Researcher: The binder's strands cover two helical stretches of a heme-binding protein from Pseudomonadaceae, one near each end of the target's chain.

The target sequence is: MKPSLRRADSINLALAMHALRAALDRAMALSVRVSIVVVDAAGLPIHTAHMDGAPLQCRDIALNKALTAVGFGMPTRVWEERLAGMSDAVRQGLPLQPRMALFGGGEPFLFEGRPVGAIGISGASEQQDEECAQAAVRTVQALLESASA

The starting minibinder, 63 residues long, is: DEIELERVPEEDGLTEIKARRGNNIRYMYYKKGRVWIATEDLKVVTRDVKNEEELKKVAAEYL

This is the structural model for those sequences.
């Protein structure tokens, strides 16, 4: 391999704000209280919200969902099925690793098949967390495609 | 419920459209007579629209 610089696209704060607003709108429509974390392509939190009355622990869980989603480049909901196909050592050990959340509510933002950021939602049912995250992904995807046109 | 559209200008001729019918909200993006909107399976479709009525019809498909 040749030593060089790595270049990676990432969402910026402006796009993260659009993502978070869409998730928050959905949470309010569902009458749930959640913590929301948007991370950039490197996994750094760039925009967050913690709704009044959301459980304290949801701040870290939402972060872990966002980190898991951007790190693996896939929604966190897929891990139930993926773990079922792994050895017992992996099934038992992977959930114990720091910054892992292997259940729904985390969604990557993909651009040209690459993760450019992610959102994590925690505080409601797994399905409701997923709905909030997907509302954000839909907004980000539509905005990215319209802006590059 | 009637469809309500809220428009917020973005950069480079792009307009963000927040479409609402009751509690259902969907964001769409508009530029030069064309709208971008994401499907439930996270694919983005484009539609040509000539006026407000056509824009509301597109929004209704996704709300």
């Amino acid at each position: 391999m040749k030593p060089s610089l790595r270049r990676a696209d990432s969402i910026n704060l402006a796009l993260a704000m659009h993502a978070l607003r869409a998730a928050l709108d959905r949470a309010m429509a569902l009458s749930v209280r959640v913590s929301i974390v948007v991370v950039d392509a490197a996994g750094l939190p760039i925009h967050t919200a913690h709704m009044d009355g959301a459980p304290l622990q949801c701040r870290d869980i939402a972060l872990n969902k966002a980190l898991t989603a951007v790190g693996f480049g896939m929604p966190t909901r897929v891990w139930e099925e993926r773990l079922a196909g792994m050895s017992d050592a992996v099934r038992q050990g992977l959930p114990l690793q720091p910054r892992m959340a292997l259940f729904g509510g985390g969604e990557p933002f993909l651009f040209e098949g690459r993760p450019v950021g992610a959102i994590g939602i925690s505080g409601a049912s797994e399905q409701q967390d997923e709905e909030c995250a997907q509302a954000a992904v839909r907004t980000v995807q539509a905005l990215l495609e319209s802006a590059s046109a | 419920d009637e469809i309500e559209l809220e428009r917020v200008p973005e950069e480079d001729g792009l307009t963000e459209i927040k479409a609402r019918r009751g509690n259902n909200i969907r964001y769409m993006y508009y530029k030069k007579g064309r709208v971008w909107i994401a499907t439930e399976d996270l694919k983005v479709v484009t539609r040509d629209v000539k006026n407000e009525e056509e824009l509301k019809k597109v929004a209704a498909e996704y709300l």

What does that surface offer?

Modeller: One target helix presents His18, Arg21, Ala22 and Asp25. The other offers nonpolar Ala142 and Leu143 between charged Arg138 and Glu145. All structures and binding effects here are computed and would need experimental confirmation.

Researcher: The first candidate is p.Glu10Leu/p.Leu14Ile. Binder Glu10, on strand 1, hydrogen-bonds to target His18, and binder Leu14, on strand 2, rests against target Ser146. What happens?

Modeller: Predicted binding is stronger, so this becomes the incumbent, the design that further mutations build on. Leu10 lies against target His18, Ile14 meets target Ala147, and binder Lys31 gains a hydrogen bond to the backbone of target Ala149. Better nonpolar fit may outweigh the lost bond, though neither mutation is isolated.

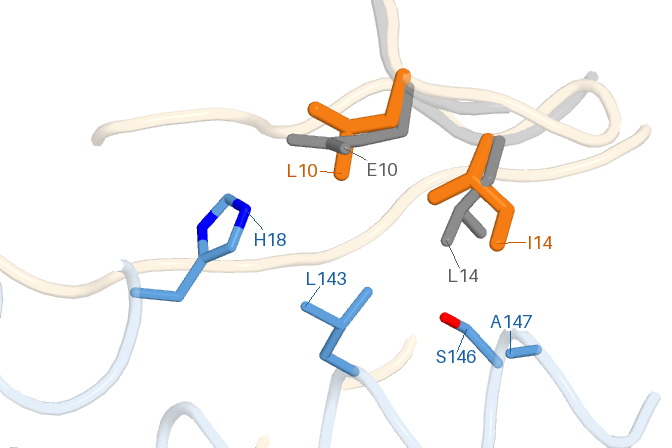
The p.Glu10Leu/p.Leu14Ile sites, with old side chains gray, new ones orange, and target His18, Leu143, Ser146 and Ala147 blue. Each close-up shows one of several predicted models, with close polar atoms joined by dashes; the text follows the consensus of the predictions, so the two can differ.

Researcher: What about p.Tyr27Asp/p.Tyr29Ile/p.Ala38Glu? On binder strand 3, Tyr27 hydrogen-bonds to target Arg21 and Asp25, while Tyr29 covers target Thr139, Ala142 and Leu143. Ala38, on strand 4, touches target Arg138.

Modeller: Predicted binding is far weaker, with no reliable placement of the binder. Removing two rings and adding two acids probably disrupts the central packing.

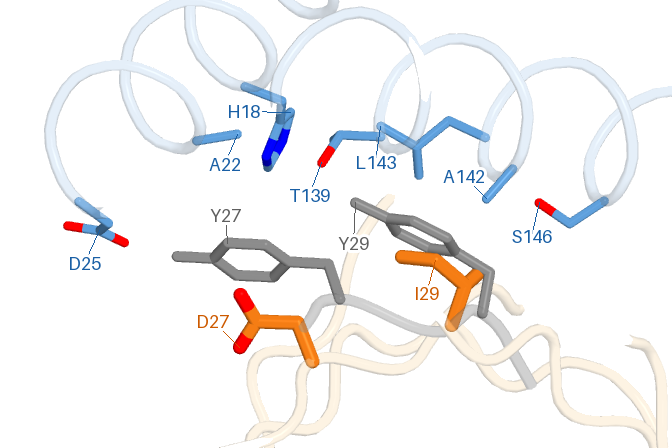
The p.Tyr27Asp/p.Tyr29Ile sites with target His18, Ala22, Asp25, Thr139, Ala142 and Leu143.

Researcher: And p.Tyr27His/p.Lys31Tyr/p.Leu42Phe? Binder Tyr27 and Lys31 make the hydrogen bonds just described, and Leu42, on strand 5, leans on target Val137 and Arg138.

Modeller: This is also predicted to bind much more weakly, and its position is uncertain. Histidine may be too short to reproduce tyrosine's bonds, but either accompanying mutation could contribute.

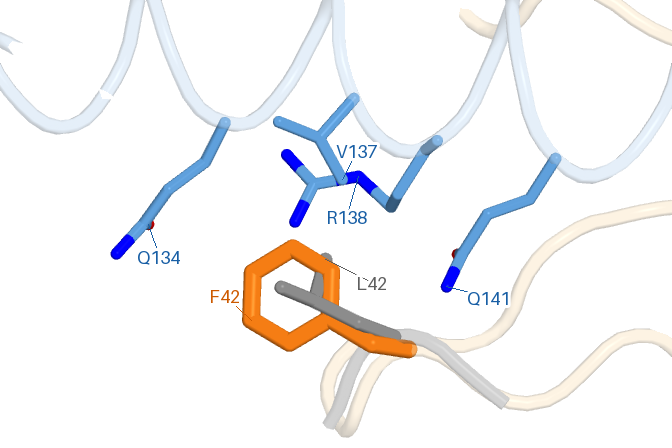
The p.Leu42Phe site with target Gln134, Val137, Arg138 and Gln141.

Researcher: In p.Arg7Phe/p.Trp36Phe/p.Glu40Asp, binder Arg7 has no lasting target contact, Trp36 on strand 4 covers target Glu145, Ser146 and Ala149, and binder loop residue Glu40 forms a salt bridge with target Arg138. How does it fare?

Modeller: Computed binding strengthens, and all three carry forward. Phe36 and Asp40 keep the same partners, while binder Arg26 now rests against target Arg138. The smaller side chains may let the surfaces settle together; Phe7 makes no steady contact.

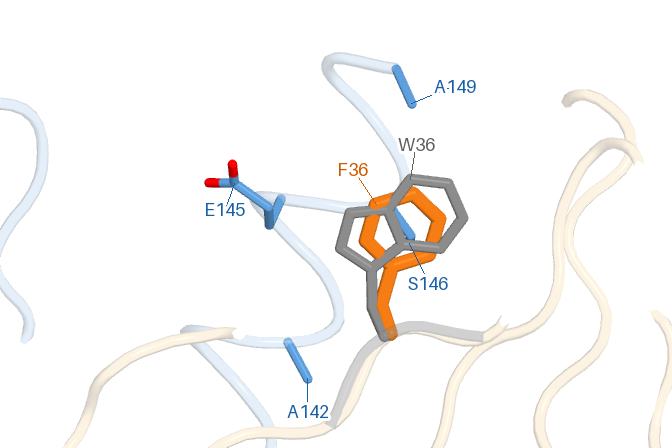
The p.Trp36Phe site with target Ala142, Glu145, Ser146 and Ala149.

Researcher: Take p.Tyr29Phe/p.Lys32Arg. Binder Tyr29 sits on target Thr139, Ala142 and Leu143, while Lys32, in a binder loop, has no regular partner.

Modeller: Stronger predicted binding makes this the incumbent. Phe29 covers the same patch, binder Tyr27 picks up target Thr139, and Arg32 stays unengaged. That largely nonpolar patch plausibly prefers a ring without a hydroxyl, which is costly to bury, although the two mutations are not separated.

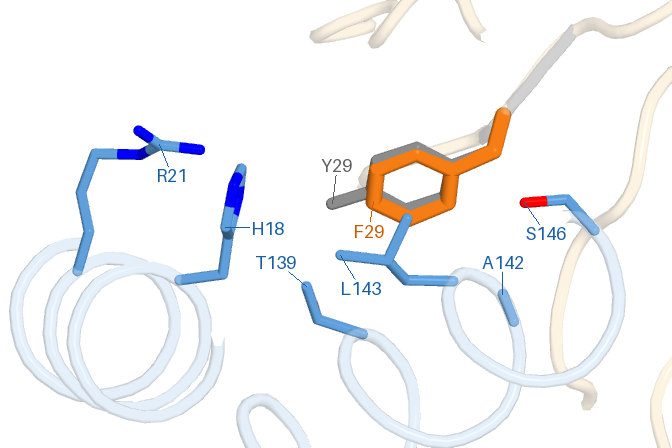
The p.Tyr29Phe site with target His18, Arg21, Thr139, Ala142 and Leu143.

Researcher: What of p.Thr39Asp/p.Leu42Ser? Binder Thr39, on strand 4, grazes target Arg138, and binder Leu42 lies against target Val137 and Arg138.

Modeller: Modelled binding is stronger, and both are kept. Asp39 and Ser42 only brush the target, and binder Asp40 loses its salt bridge, so the contacts don't explain the gain. Extra negative charge near target Arg138 is one possibility.

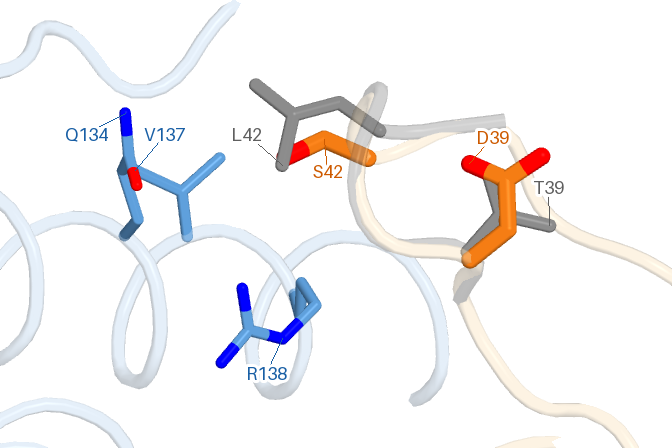
The p.Thr39Asp/p.Leu42Ser sites with target Gln134, Val137 and Arg138.

Researcher: Next is p.Ile25His/p.Ala38Asp. Binder Ile25, on strand 3, touches target Asp25, and binder Ala38 touches target Arg138.

Modeller: Predicted binding becomes far weaker, leaving no dependable arrangement. An acid near arginine sounds attractive, but alanine's space may be too tight for a charged group. Losing isoleucine's packing could matter as much.

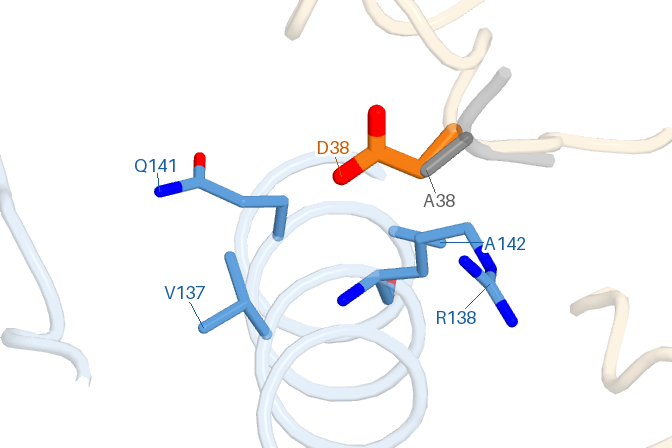
The p.Ala38Asp site with target Val137, Arg138, Gln141 and Ala142.

Researcher: How about p.Asp1Met/p.Ile37Val/p.Thr46Lys? Of these binder residues, only Ile37 on strand 4 meets the target, lightly, at Ala142.

Modeller: Predicted binding is essentially unchanged, so the incumbent stays. Val37 keeps the light contact, and Lys46, on strand 5, forms a salt bridge with target Glu145. Such pairs often add little when water competes for the charges.

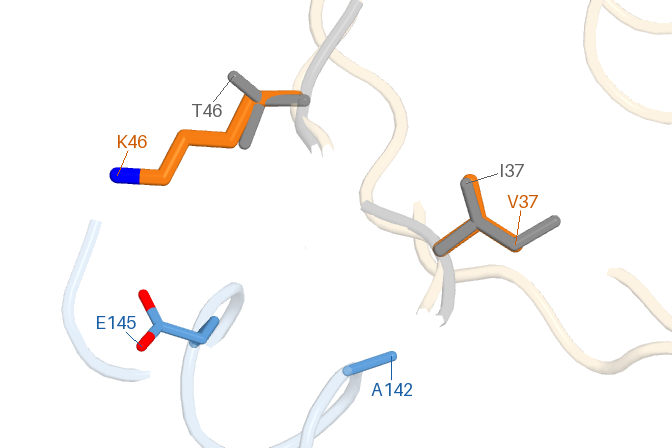
The p.Ile37Val/p.Thr46Lys sites with target Ala142 and Glu145.

Researcher: Consider p.Ile14Trp/p.Ile25Asn. Binder Ile14 now nestles against target Leu143 and Ala147, and binder Ile25 against target Asp25.

Modeller: Much weaker binding is predicted, without a trustworthy complex. Tryptophan may crowd a site that fits isoleucine, or asparagine may give up useful nonpolar surface.

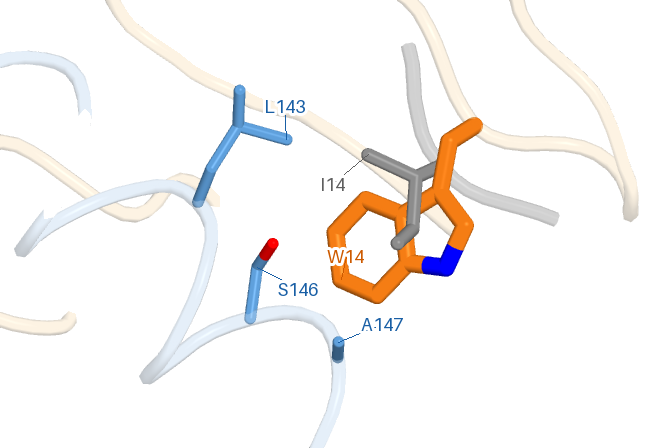
The p.Ile14Trp site with target Leu143, Ser146 and Ala147.

Researcher: And p.Asp1Met/p.Thr46Lys by themselves? Neither original binder residue holds on to the target.

Modeller: Computed binding is about level, and neither is kept. Both new residues lack steady contacts, suggesting that the earlier salt bridge from binder Lys46 is marginal.

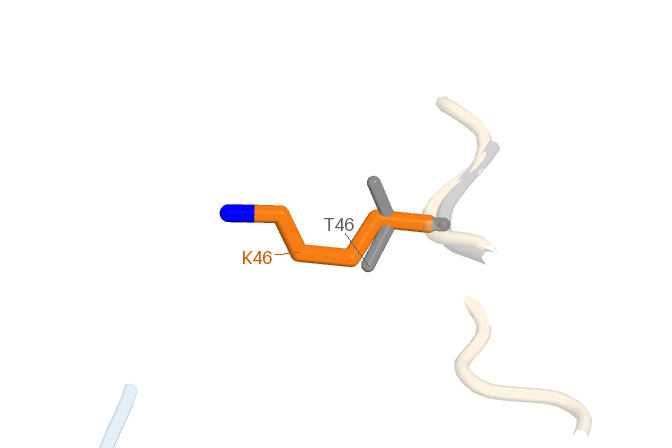
The p.Thr46Lys site, with no target residue near enough to draw.

Researcher: With p.Asp41Asn/p.Ser42Ala, binder loop residue Asp41 starts without a partner, and binder Ser42 skims target Val137, Arg138 and Gln141. What follows?

Modeller: Predicted binding hardly moves, and the incumbent remains. Asn41 is still unengaged and Ala42 skims the same residues, so the serine hydroxyl appears dispensable.

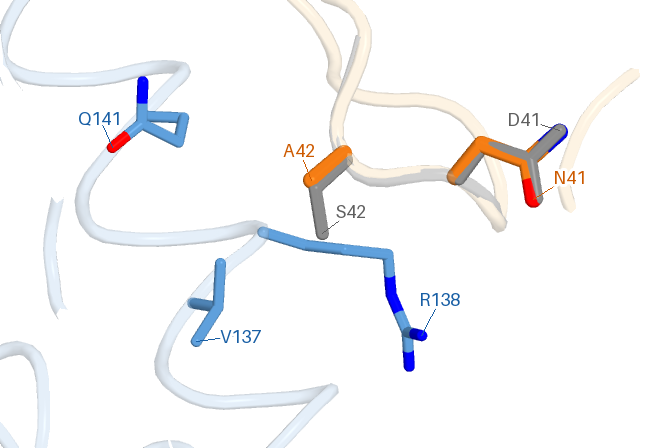
The p.Asp41Asn/p.Ser42Ala sites with target Val137, Arg138 and Gln141.

Researcher: What does p.Val8Thr/p.Phe36Tyr do? Binder Val8, on strand 1, lacks a stable contact, while binder Phe36 covers target Glu145, Ser146 and Ala149.

Modeller: This candidate's modelled binding is similar, so it isn't adopted. Thr8 stays uninvolved and Tyr36 keeps the same neighbours. This more polar patch seems to tolerate a hydroxyl without rewarding it.

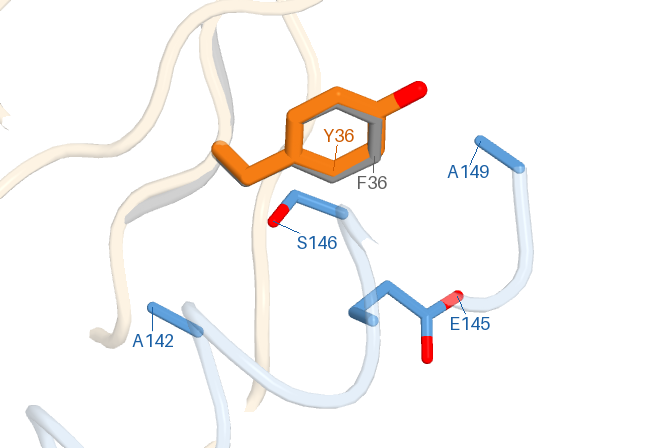
The p.Phe36Tyr site with target Ala142, Glu145, Ser146 and Ala149.

Researcher: Then p.Ile25Lys/p.Phe29Trp, where binder Ile25 meets target Asp25, and binder Phe29 sits on target Thr139, Ala142 and Leu143?

Modeller: Expected binding is far weaker, and the binder has no clear position. Lysine could in principle pair with the aspartate, but no benefit shows. Tryptophan may be too bulky, or isoleucine's packing may be missed.

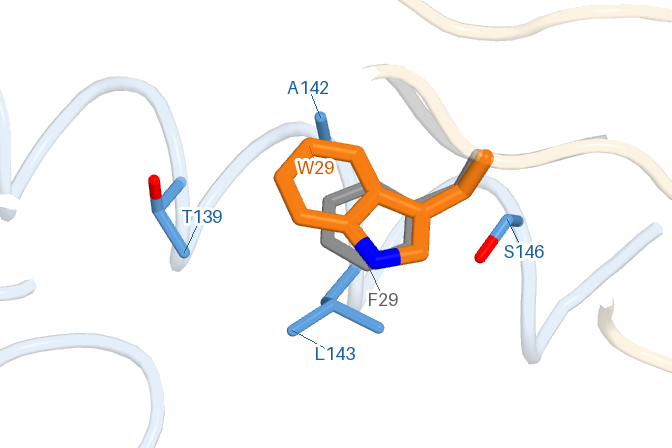
The p.Phe29Trp site with target Thr139, Ala142, Leu143 and Ser146.

Researcher: Take p.Lys18Gly/p.Arg26Lys. Binder Lys18, on strand 2, forms a salt bridge with target Asp25. Binder Arg26, on strand 3, lies against target Arg138 despite their like charges.

Modeller: Predicted binding weakens sharply. Gly18 loses the bridge, Lys26 keeps the repulsion without the packing, and binder Tyr27 slips off target Thr139. These losses probably add up, and glycine may also loosen the strand.

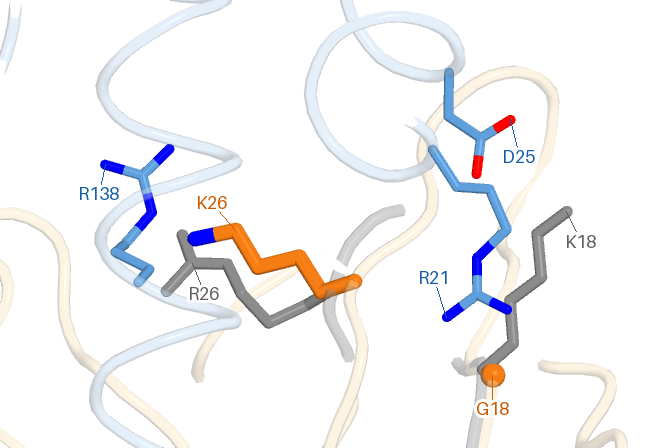
The p.Lys18Gly/p.Arg26Lys sites with target Arg21, Asp25 and Arg138.

Researcher: What about p.Phe29Leu/p.Val44Trp? Binder Phe29 occupies the patch around target Ala142, and Val44, on strand 5, contacts target Gln141, Ala142 and Glu145.

Modeller: The prediction is much weaker binding, with no convincing geometry. Leucine may underfill the ring's space, while tryptophan may hold the surfaces apart.

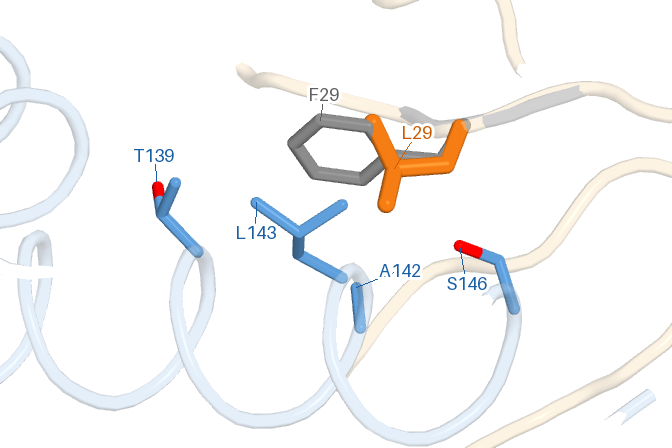
The p.Phe29Leu site, laid onto the earlier design's pose, with target Thr139, Ala142, Leu143 and Ser146.

Researcher: And p.Tyr27Glu/p.Ser42Asn? Binder Tyr27 spans both helices, bonding to target Arg21 and Asp25 and touching Ala22 and Thr139. Binder Ser42 makes only glancing contact.

Modeller: Computed binding is far weaker. Glu27 hydrogen-bonds to target Thr139 but puts negative charge beside target Asp25, and binder Glu16 loses its bond to target His18. Asn42 meets target Val137, and binder Asn23 gains a backbone hydrogen bond with target Arg26. The missing ring and the repulsion likely outweigh those additions.

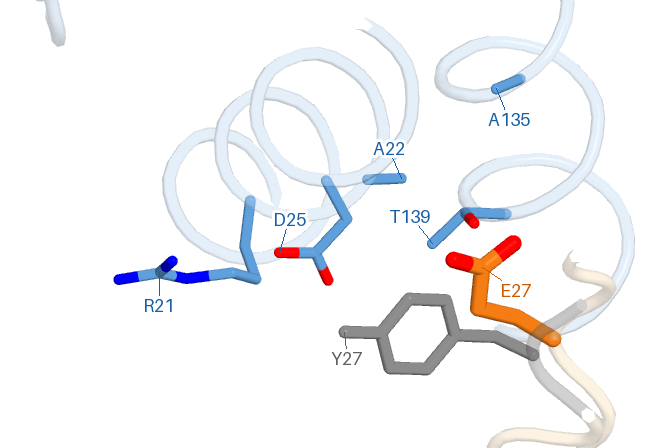
The p.Tyr27Glu site with target Arg21, Ala22, Asp25, Ala135 and Thr139.

Researcher: Consider p.Ile14Val/p.Glu16Tyr/p.Asn23Leu. On binder strand 2, Ile14 touches target Leu143 and Ala147, and Glu16 bonds to target His18. Binder loop residue Asn23 grazes target Ala29.

Modeller: Binding is predicted to be much weaker. Val14 shifts to target Ser146, Tyr16 rests on target His18 without the bond, and Leu23 makes only faint contact. Binder Tyr27 also loses its bond to target Arg21, so the cost may be spread across the interface.

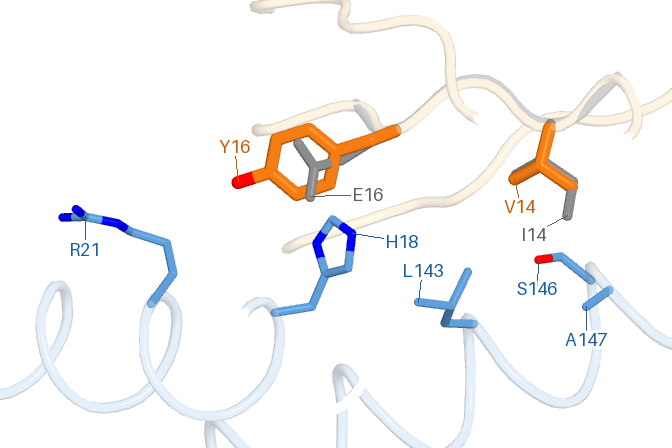
The p.Ile14Val/p.Glu16Tyr sites with target His18, Arg21, Leu143, Ser146 and Ala147.

Researcher: How does p.Glu16Asn/p.Ser42Tyr fare? It replaces the same partner of target His18, and the binder serine that skims target Val137, Arg138 and Gln141.

Modeller: Predicted binding is about the same, so the incumbent stands. Tyr42 hydrogen-bonds to target Glu107 and lies against target Gln134, Val137 and Arg138, while binder Asp40 regains its salt bridge. However, Asn16 scarcely reaches target His18, binder Ile14 leaves target Leu143, and binder Tyr27 loses its bond to target Arg21. Gains and losses may cancel.

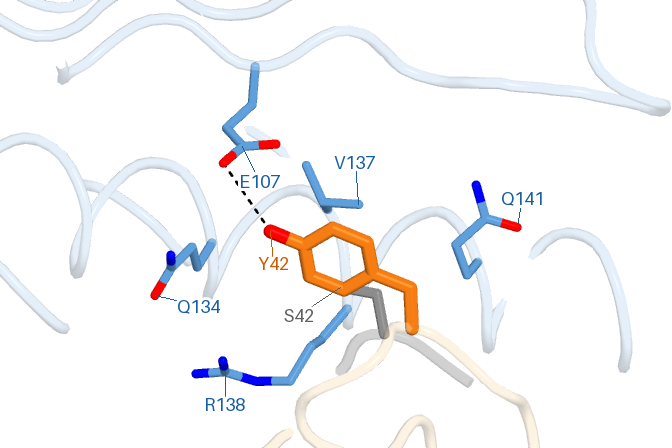
The p.Ser42Tyr site with target Glu107, Gln134, Val137, Arg138 and Gln141.

Researcher: Which design is best overall?

Modeller: The sixth candidate, with a confidently modelled interface and far stronger predicted binding than the start. It carries p.Arg7Phe/p.Glu10Leu/p.Leu14Ile/p.Tyr29Phe/p.Lys32Arg/p.Trp36Phe/p.Thr39Asp/p.Glu40Asp/p.Leu42Ser.

Its sequence is: DEIELEFVPLEDGITEIKARRGNNIRYMFYKRGRVFIADDDSKVVTRDVKNEEELKKVAAEYL

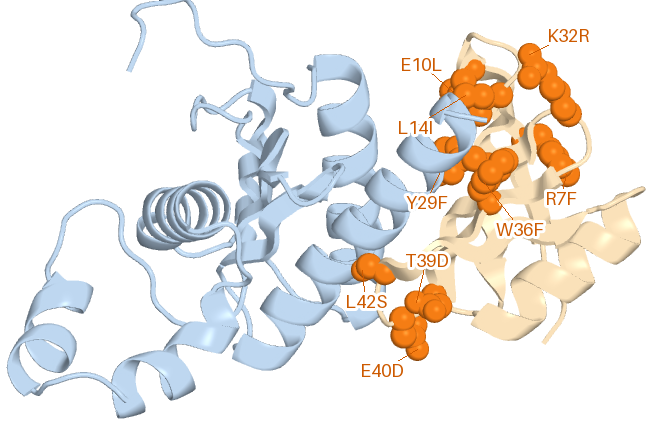
The final complex, with the target pale blue, the binder pale orange, and side chains that differ from the start as orange spheres.

Researcher: What does this target want from a binder?

Modeller: The predictions favor an aromatic centre: binder Tyr27 linking both helices and bonding to target Arg21 and Asp25, and binder Phe29 over target Thr139, Ala142 and Leu143. Beside it, binder position 36 takes phenylalanine or tyrosine. Modest nonpolar side chains surround these on the binder: Leu10, Ile14, Ile25, Ala38 and Val44. Polar support comes from binder Glu16, Lys18 and Lys31, meeting target His18, Asp25 and the Ala149 backbone respectively. Binder position 42 appears more forgiving.

The predictions argue against replacing binder Tyr27 or Ile25, removing the Lys18 salt bridge, putting acids at binder position 38, or placing tryptophan at 14, 29 or 44. Each warning rests on combined mutations, so the best supported are those that recur, especially keeping the tyrosine that faces target Arg21 and Asp25.